# Designing a minibinder against a thioredoxin-like fold protein

The site on this thioredoxin-like fold domain-containing protein, from the Terrabacteria group, is a strand edge lying beside a helix. It mixes backbone groups that need hydrogen-bond partners with nonpolar and charged side chains, so a binder has to displace water without leaving polar groups unsatisfied.

Target sequence: MSKIRVEAFVSIPPCSGGVAVKRLLKEIEAEYGDKVEIVYHTGPDDPAWEQYAITNAPGMVIGDLVKIVGLAPSKESLVGALREAGLE

Starting design, a 75-residue minibinder: QTLLDLIRKRPFAQVQYERARRNRAEPLSFVDINGDLYLVLEYEEGDYVIFLIFILSKDPDAPRLRVIEKAFPLR

Predicted starting complex, target first:
Amino acid sequence: MSKIRVEAFVSIPPCSGGVAVKRLLKEIEAEYGDKVEIVYHTGPDDPAWEQYAITNAPGMVIGDLVKIVGLAPSKESLVGALREAGLE
Amino acid sequence: QTLLDLIRKRPFAQVQYERARRNRAEPLSFVDINGDLYLVLEYEEGDYVIFLIFILSKDPDAPRLRVIEKAFPLR
Repeated sequence: MSKIRVEAFVSIPPCSGGVAVKRLLKEIEAEYGDKVEIVYHTGPDDPAWEQYAITNAPGMVIGDLVKIVGLAPSKESLVGALREAGLE
Repeated sequence: QTLLDLIRKRPFAQVQYERARRNRAEPLSFVDINGDLYLVLEYEEGDYVIFLIFILSKDPDAPRLRVIEKAFPLR
């Protein structure tokens, strides 16, 4: 099974939402680490912000199906998005 | 009615749709210039206004449901 790609967008310094995203993704990586690939986008020069239309931190893109902007999702919601992208 | 059926099959989409309905979101649907079907639900939860946007592509060979959730602080 190929890894499910999660693009995470967190400002530096992070707001409380960005801290929550990092904490949540650390939990996901601990539980599903061989099944997910987490990529962090933190620099203002990173073209991914415009490419994914992330207008403000925090942001998350899961596969090509789910985009979340402006808040950290619940763990339940994030696991649901991962399942849509192929996680068992 | 196809859109609601697709939403109910997707774990993230289903959960977010039900959350929006529990928060009494008033759904608005339309078709854009490219033929894609949009369903937009707006609601308030905690300190945020949430826009939940479902987009179903018109491609009959590979219909794709995308979900975008955007949150804006109330104050």

All structures and binding effects described here are computed, and none is measured.

In the starting model, the binder's fourth strand pairs through Val67, Glu69 and Ala71 with the backbone of target Leu65, Lys67 and Val69. The binder's second helix brings Pro11, Phe12, Ala13 and Gln16 against the target helix. Each trial is built from and compared with the working design, the best one so far.

## Trial 1: R10A

Binder Arg10, in the loop before the second helix, rests against target Glu84. On this prediction, R10A would make binding far weaker, and it is dropped. The model no longer places the binder reliably. Lost contact or an altered loop conformation could be responsible.

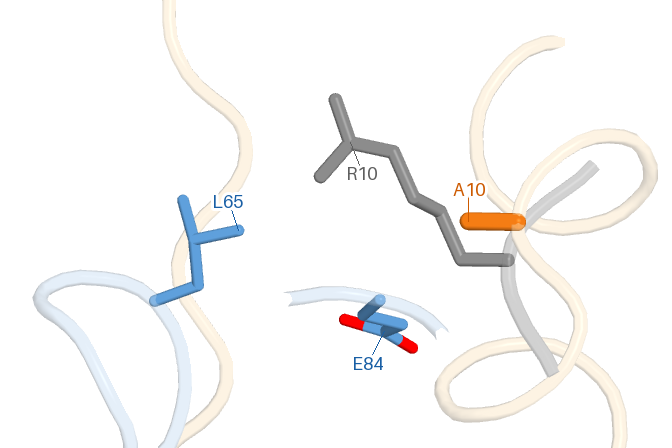
R10A overlaid on the earlier pose, with the old side chain gray, the new one orange, and target Leu65 and Glu84 blue. In every panel, a dashed line is a polar contact in that particular model; the text counts only contacts that most of the models share.

## Trial 2: P11I/E69M

Binder Pro11 lies against target Gly80 and Glu84, while binder Glu69 pairs with the backbone of target Lys67 and Val69. Binding-wise, the P11I/E69M variant is predicted to be severely impaired and is set aside. No dependable complex emerges. Proline often suits a helix start, so its loss may matter, but either change could be at fault.

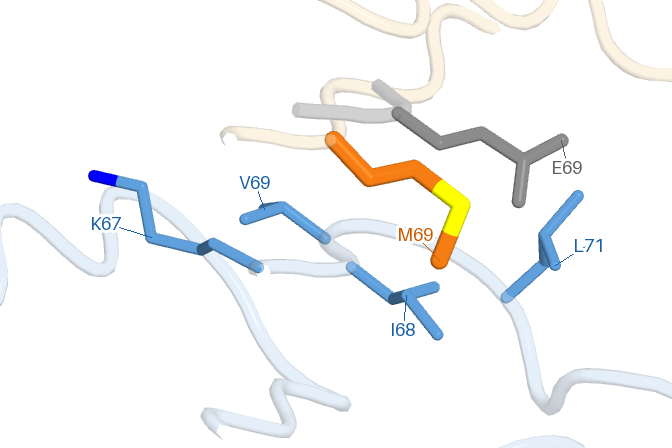
E69M overlaid on the earlier pose, with target Lys67, Ile68, Val69 and Leu71.

## Trial 3: E69T/A71L

Both binder residues pair with the target strand, and Ala71 also touches target Gly70 and Leu71. Against the target, E69T/A71L makes for a much worse predicted binder and is not kept. Its placement is uncertain. Leucine may crowd the space that alanine fits, though its effect cannot be separated from threonine's.

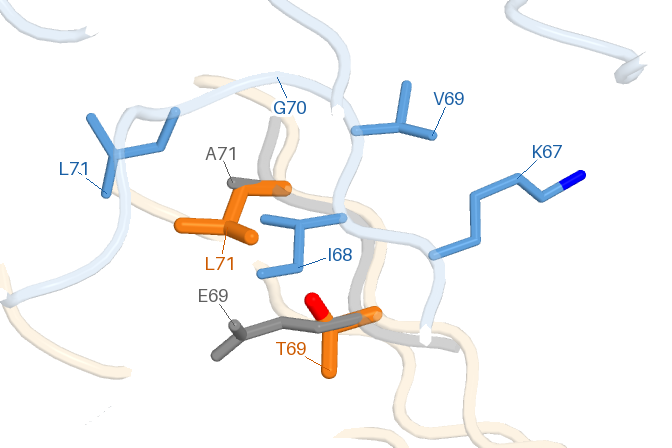
E69T/A71L with target residues Lys67 through Leu71.

## Trial 4: F72T

Binder Phe72, just beyond the paired stretch, has no lasting contact with the target. On this prediction, F72T would leave binding about the same, so the working design stands. Thr72 also stays clear of the target, which probably explains the tolerance. Binder Arg66 now touches target Leu65, without evident benefit.

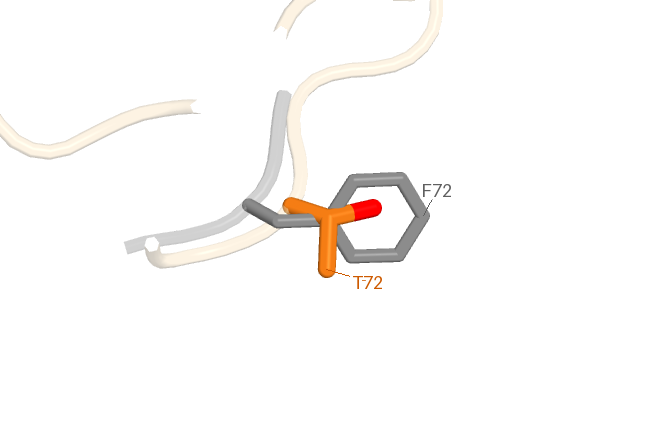
F72T, with no target residue near enough to draw.

## Trial 5: E69N

This trial changes only binder Glu69, the backbone partner of target Lys67 and Val69. Binding-wise, the E69N variant is computed to be greatly impaired and is discarded. The model finds no convincing docked arrangement. Asparagine is a poor strand former and may unsettle the geometry needed for pairing.

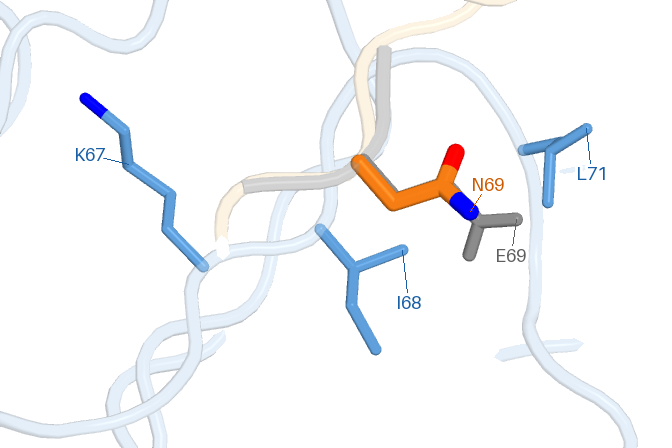
E69N with target Lys67, Ile68 and Leu71.

## Trial 6: E69Y

The same glutamate, which engages the target only through its backbone, becomes tyrosine. Against the target, E69Y makes for a better predicted binder and gives the new working design.

Tyr69 keeps the pairing and lays its side chain against target Ile68 and Leu71. A strand-friendly aromatic residue covering this nonpolar patch is the likely advantage. Elsewhere, binder Arg66 meets target Leu65, and binder Phe12 stops packing against target Glu84.

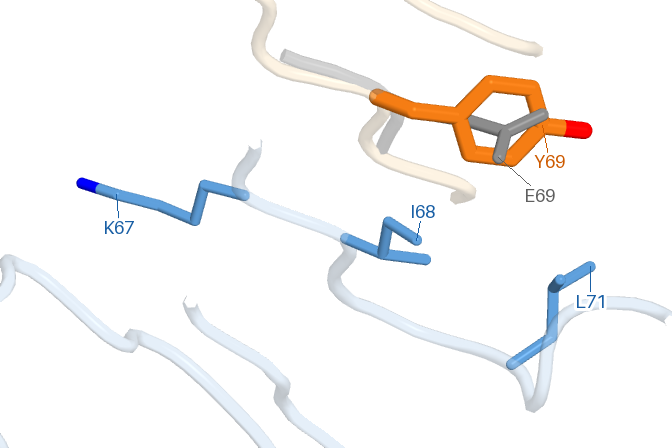
E69Y with target Lys67, Ile68 and Leu71.

## Trial 7: K70Q

In the working design, binder Lys70 hydrogen-bonds to target Thr55 and leans on target Val69. On this prediction, K70Q would make binding essentially no different, and lysine stays. Gln70 keeps the Val69 contact and bonds to target Asn56 instead, plausibly an even trade. The bond from binder Gln16 to target Ser77, which comes and goes between models, reappears.

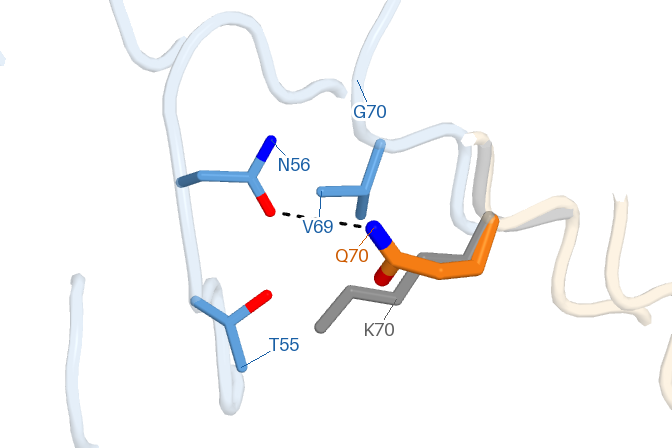
K70Q with target Thr55, Asn56, Val69 and Gly70.

## Trial 8: R10G/V15L/Y69F

Binder Arg10 touches target Glu84, Val15 in the binder's second helix has no regular partner, and binder Tyr69 covers target Ile68 and Leu71. Binding-wise, the R10G/V15L/Y69F variant is predicted to be improved, and all three changes carry forward.

Leu15 reaches target Glu76, and binder Gln16 bonds to target Ser77. Phe69 retains tyrosine's contacts, suggesting the hydroxyl is dispensable. Gly10 only grazes Glu84, so arginine is not essential here despite the R10A result. Glycine may permit a loop shape that alanine disfavors, or the other changes may compensate. None can be credited alone.

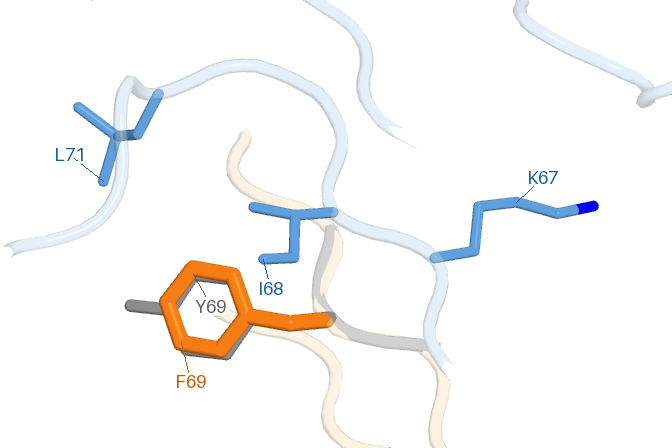
Y69F with target Lys67, Ile68 and Leu71.

## Trial 9: V67T/I68K

Binder Val67 pairs with target Leu65 and Lys67, and binder Ile68 lies against that lysine. Against the target, V67T/I68K is expected to make a far worse binder and is rejected. No reliable complex is modelled. Lysine facing lysine could be repulsive, and threonine adds polarity to the paired strand, but neither effect is isolated.

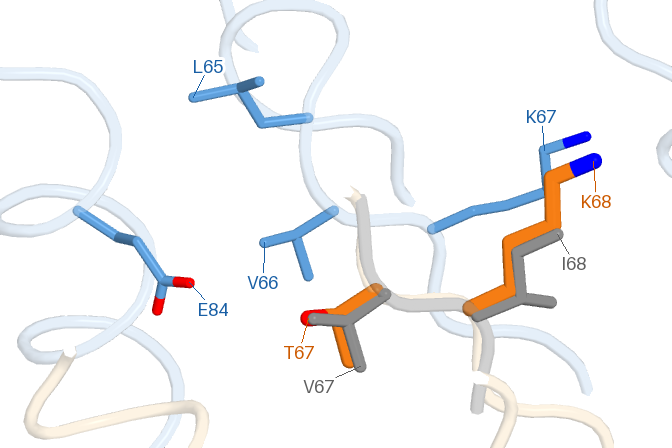
V67T/I68K overlaid on the earlier pose, with target Leu65, Val66, Lys67 and Glu84.

## Trial 10: L65K/A71Y

On the binder's fourth strand, Leu65 brushes target Leu65 and Glu84, while Ala71 pairs with target Val69 and sits against target Gly70 and Leu71. On this prediction, L65K/A71Y would make binding far weaker, and neither change is kept.

The binder docks differently, with neither new residue holding a contact. Together with the variant containing A71L, this suggests little room at position 71, although both trials include a second change.

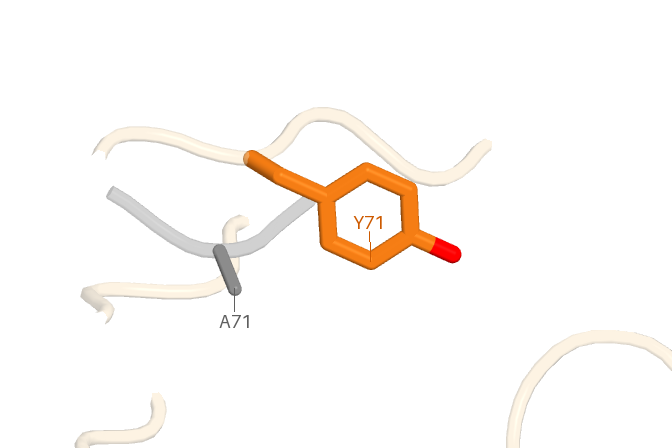
A71Y with the old binder overlaid on the new pose and no target residue near enough to draw.

## Trial 11: V67A

Binder Val67 contributes backbone hydrogen bonds to target Leu65 and Lys67. Binding-wise, the V67A variant is modelled as roughly unchanged, so valine remains. Ala67 makes the same bonds, and binder Pro11 picks up target Arg83. The backbone at position 67 seems to matter more than valine's bulk.

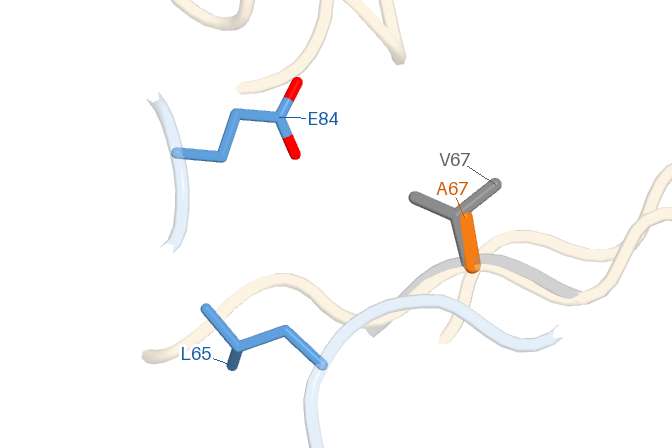
V67A with target Leu65 and Glu84.

## Trial 12: P11Y/Y48I/V67Y

Binder Pro11 meets target Gly80 and Glu84, Tyr48 on the binder's third strand touches target Leu71, and binder Val67 pairs with the strand edge. Against the target, P11Y/Y48I/V67Y makes for a much poorer predicted binder and is dropped. Its docking is unresolved. Tyrosine may be too large at position 11 or 67, and losing the ring at 48 may also contribute.

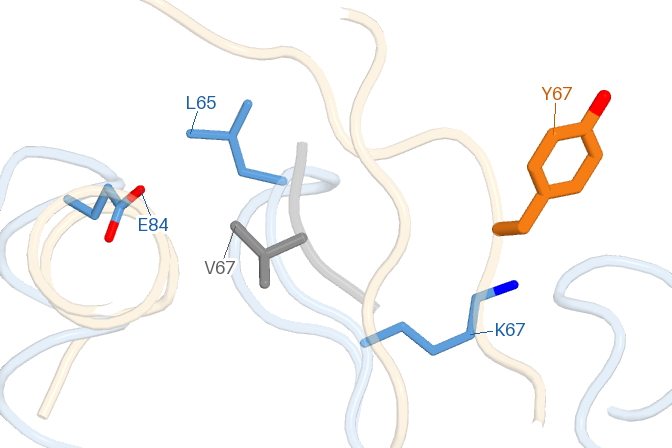
V67Y overlaid on the earlier pose, with target Leu65, Lys67 and Glu84.

## Trial 13: P11R

Binder Pro11, seated on target Gly80 and Glu84, now changes alone. On this prediction, P11R would make binding weaker, so proline stays. Arg11 still touches Gly80, but a backbone hydrogen bond replaces the packing against Glu84. Proline's compact ring probably fits this surface and organizes the helix start better than a long, flexible chain.

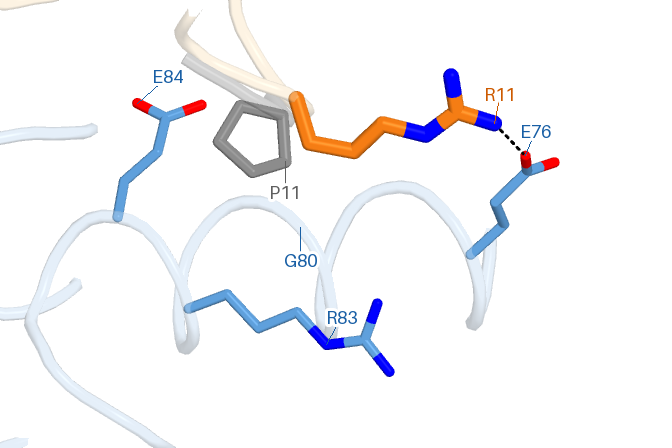
P11R with target Glu76, Gly80, Arg83 and Glu84.

## Trial 14: Y48L/R66Y/K70G

Binder Tyr48, Arg66 and Lys70 touch target Leu71, Leu65 and Val69, respectively. Binding-wise, the Y48L/R66Y/K70G variant is predicted to be impaired and is not adopted.

Tyr66 lies against target Asp64 and Leu65, but Leu48 loses contact and Gly70 only skims target Val69 and Leu71. Packing also disappears between binder Phe69 and target Ile68, and between binder Ala71 and target Gly70. Less nonpolar cover and a strand loosened by glycine are both plausible causes.

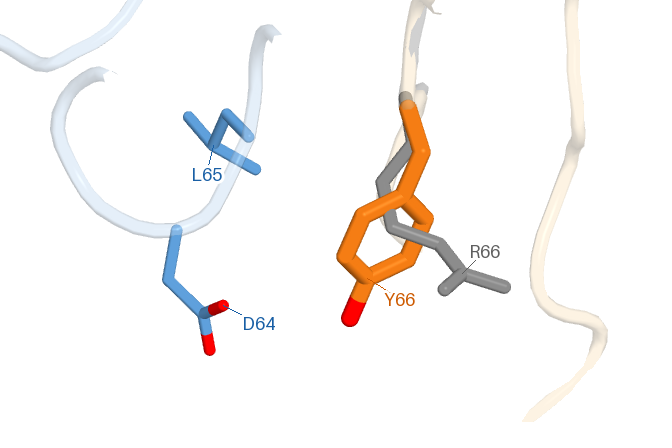
R66Y with target Asp64 and Leu65.

## Trial 15: F12Y/F69W/K70Q

Binder Phe12 nestles between strand and helix, among target Val66, Ile68, Ser77, Gly80 and Ala81. Binder Phe69 covers target Ile68 and Leu71, and binder Lys70 touches target Val69. Against the target, F12Y/F69W/K70Q makes for a better predicted binder, which becomes the working design.

Tyr12 and Trp69 preserve their predecessors' contacts, Gln70 adds hydrogen bonds to target Thr55 and Asn56, and binder Pro11 reaches target Arg83. Since K70Q alone is neutral in an earlier background, the larger aromatics may fill the site better, but the individual contributions are unknown.

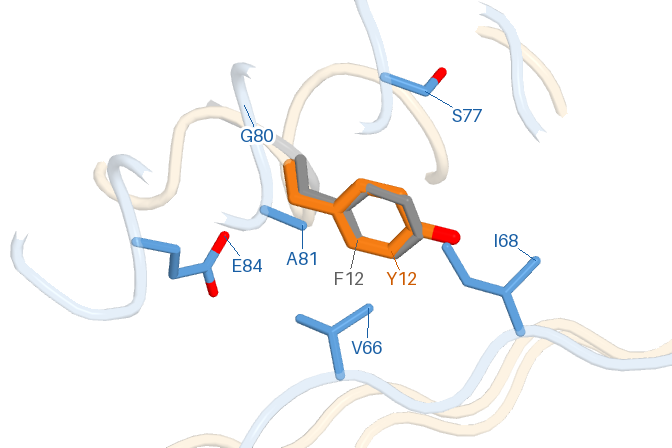
F12Y with target Val66, Ile68, Ser77, Gly80, Ala81 and Glu84.

## Trial 16: E26R/L28R

Glu26 and Leu28, on the binder's first strand, have no persistent target contacts. On this prediction, E26R/L28R would make binding stronger, and both changes are kept. Neither arginine engages the target steadily, so contacts do not explain the gain. Longer-range attraction to a target that is acidic overall is one possibility.

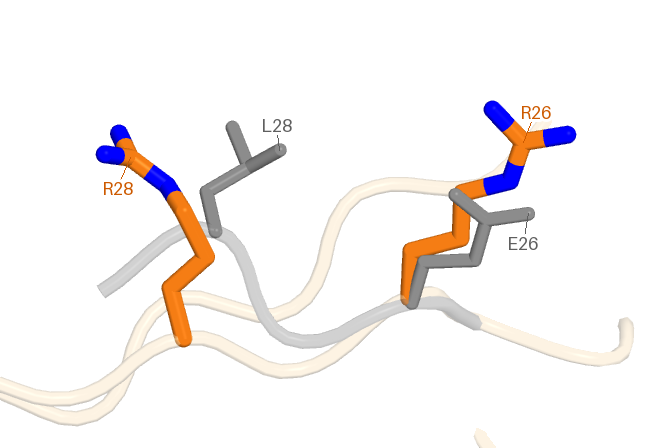
E26R/L28R, with no target residue near enough to draw.

## Trial 17: P27A/V49E/A62D

The binder's Pro27 in the first strand, Val49 in the third and Ala62 in a loop all lack regular target partners. Binding-wise, the P27A/V49E/A62D variant is computed to be about unchanged and is not retained. The replacements also stay off the interface. Two added acids carry no clear penalty, which cautions against explaining the previous trial by net charge alone.

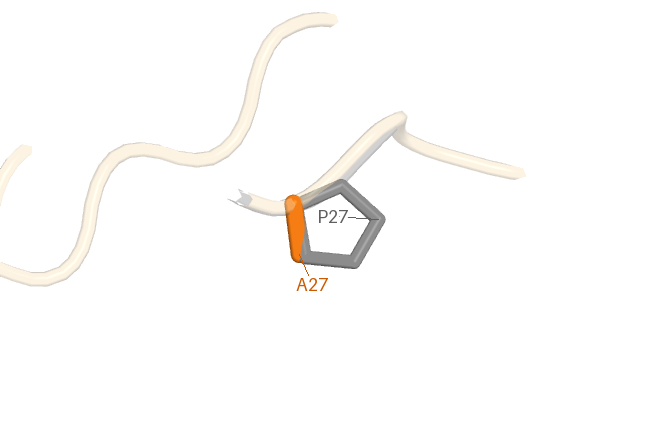
P27A, with no target residue near enough to draw.

## Trial 18: L65K/V67T/Q70R

Binder Leu65 lightly touches target Leu65 and Glu84, binder Val67 pairs with the strand edge, and binder Gln70 bonds to target Asn56 while resting on target Val69. Against the target, L65K/V67T/Q70R makes for a far worse predicted binder and is discarded.

The model settles on no trustworthy arrangement. L65K and V67T each appear in another severely weakened variant, suggesting that this stretch tolerates polar replacements poorly, though neither is tested alone.

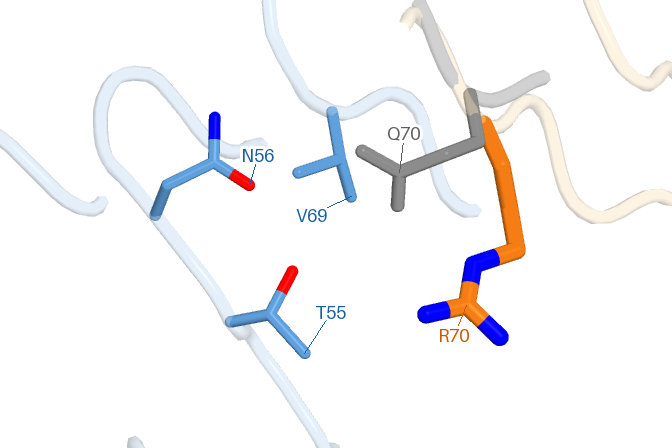
Q70R overlaid on the earlier pose, with target Thr55, Asn56 and Val69.

## The final design and what the target wants

The best design is the one from trial 16, carrying R10G/F12Y/V15L/E26R/L28R/E69W/K70Q. It is predicted to bind far better than the start, with a confidently modelled interface.

Final sequence: QTLLDLIRKGPYAQLQYERARRNRARPRSFVDINGDLYLVLEYEEGDYVIFLIFILSKDPDAPRLRVIWQAFPLR

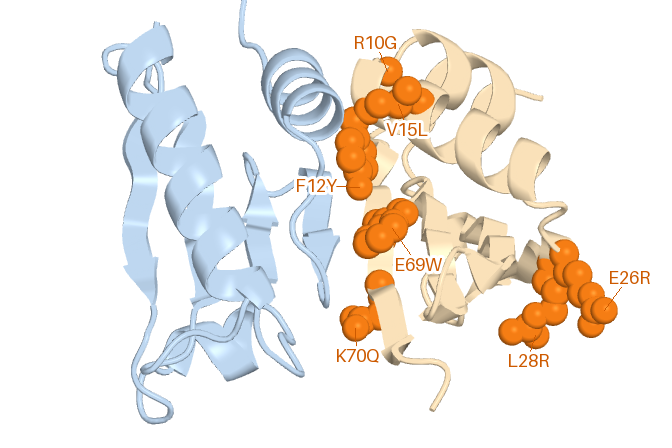
The final complex, with the target pale blue, the binder pale orange, and side chains that differ from the start as orange spheres.

The predictions favor a binder strand whose positions 67, 69 and 71 pair with the backbone of target Leu65, Lys67 and Val69. The clearest side-chain preference is for an aromatic at binder position 69, reaching target Leu71 and, in several models, Ile68. Valine or alanine serves at 67, and lysine or glutamine at 70 can cover target Val69 while reaching the Thr55 and Asn56 loop. Binder Tyr48, Ile68 and the small Ala71 are worth retaining, although the evidence comes from combined changes.

Along the target helix, the models favor proline at binder position 11 and an aromatic at 12 that fills the groove beside the strand. Backbone bonds from binder positions 12 and 13 hold target Glu84, while binder Leu15 and Gln16 extend the interface to target Glu76 and Ser77. Arginines at binder positions 26 and 28 help as a pair, for reasons that remain unclear.

In the binder, the predictions argue directly against alanine at 10, arginine at 11 and asparagine at 69. More tentatively, they discourage bulk at 67 or 71, polar replacements at 65, 67 or 68, and glycine within the paired strand.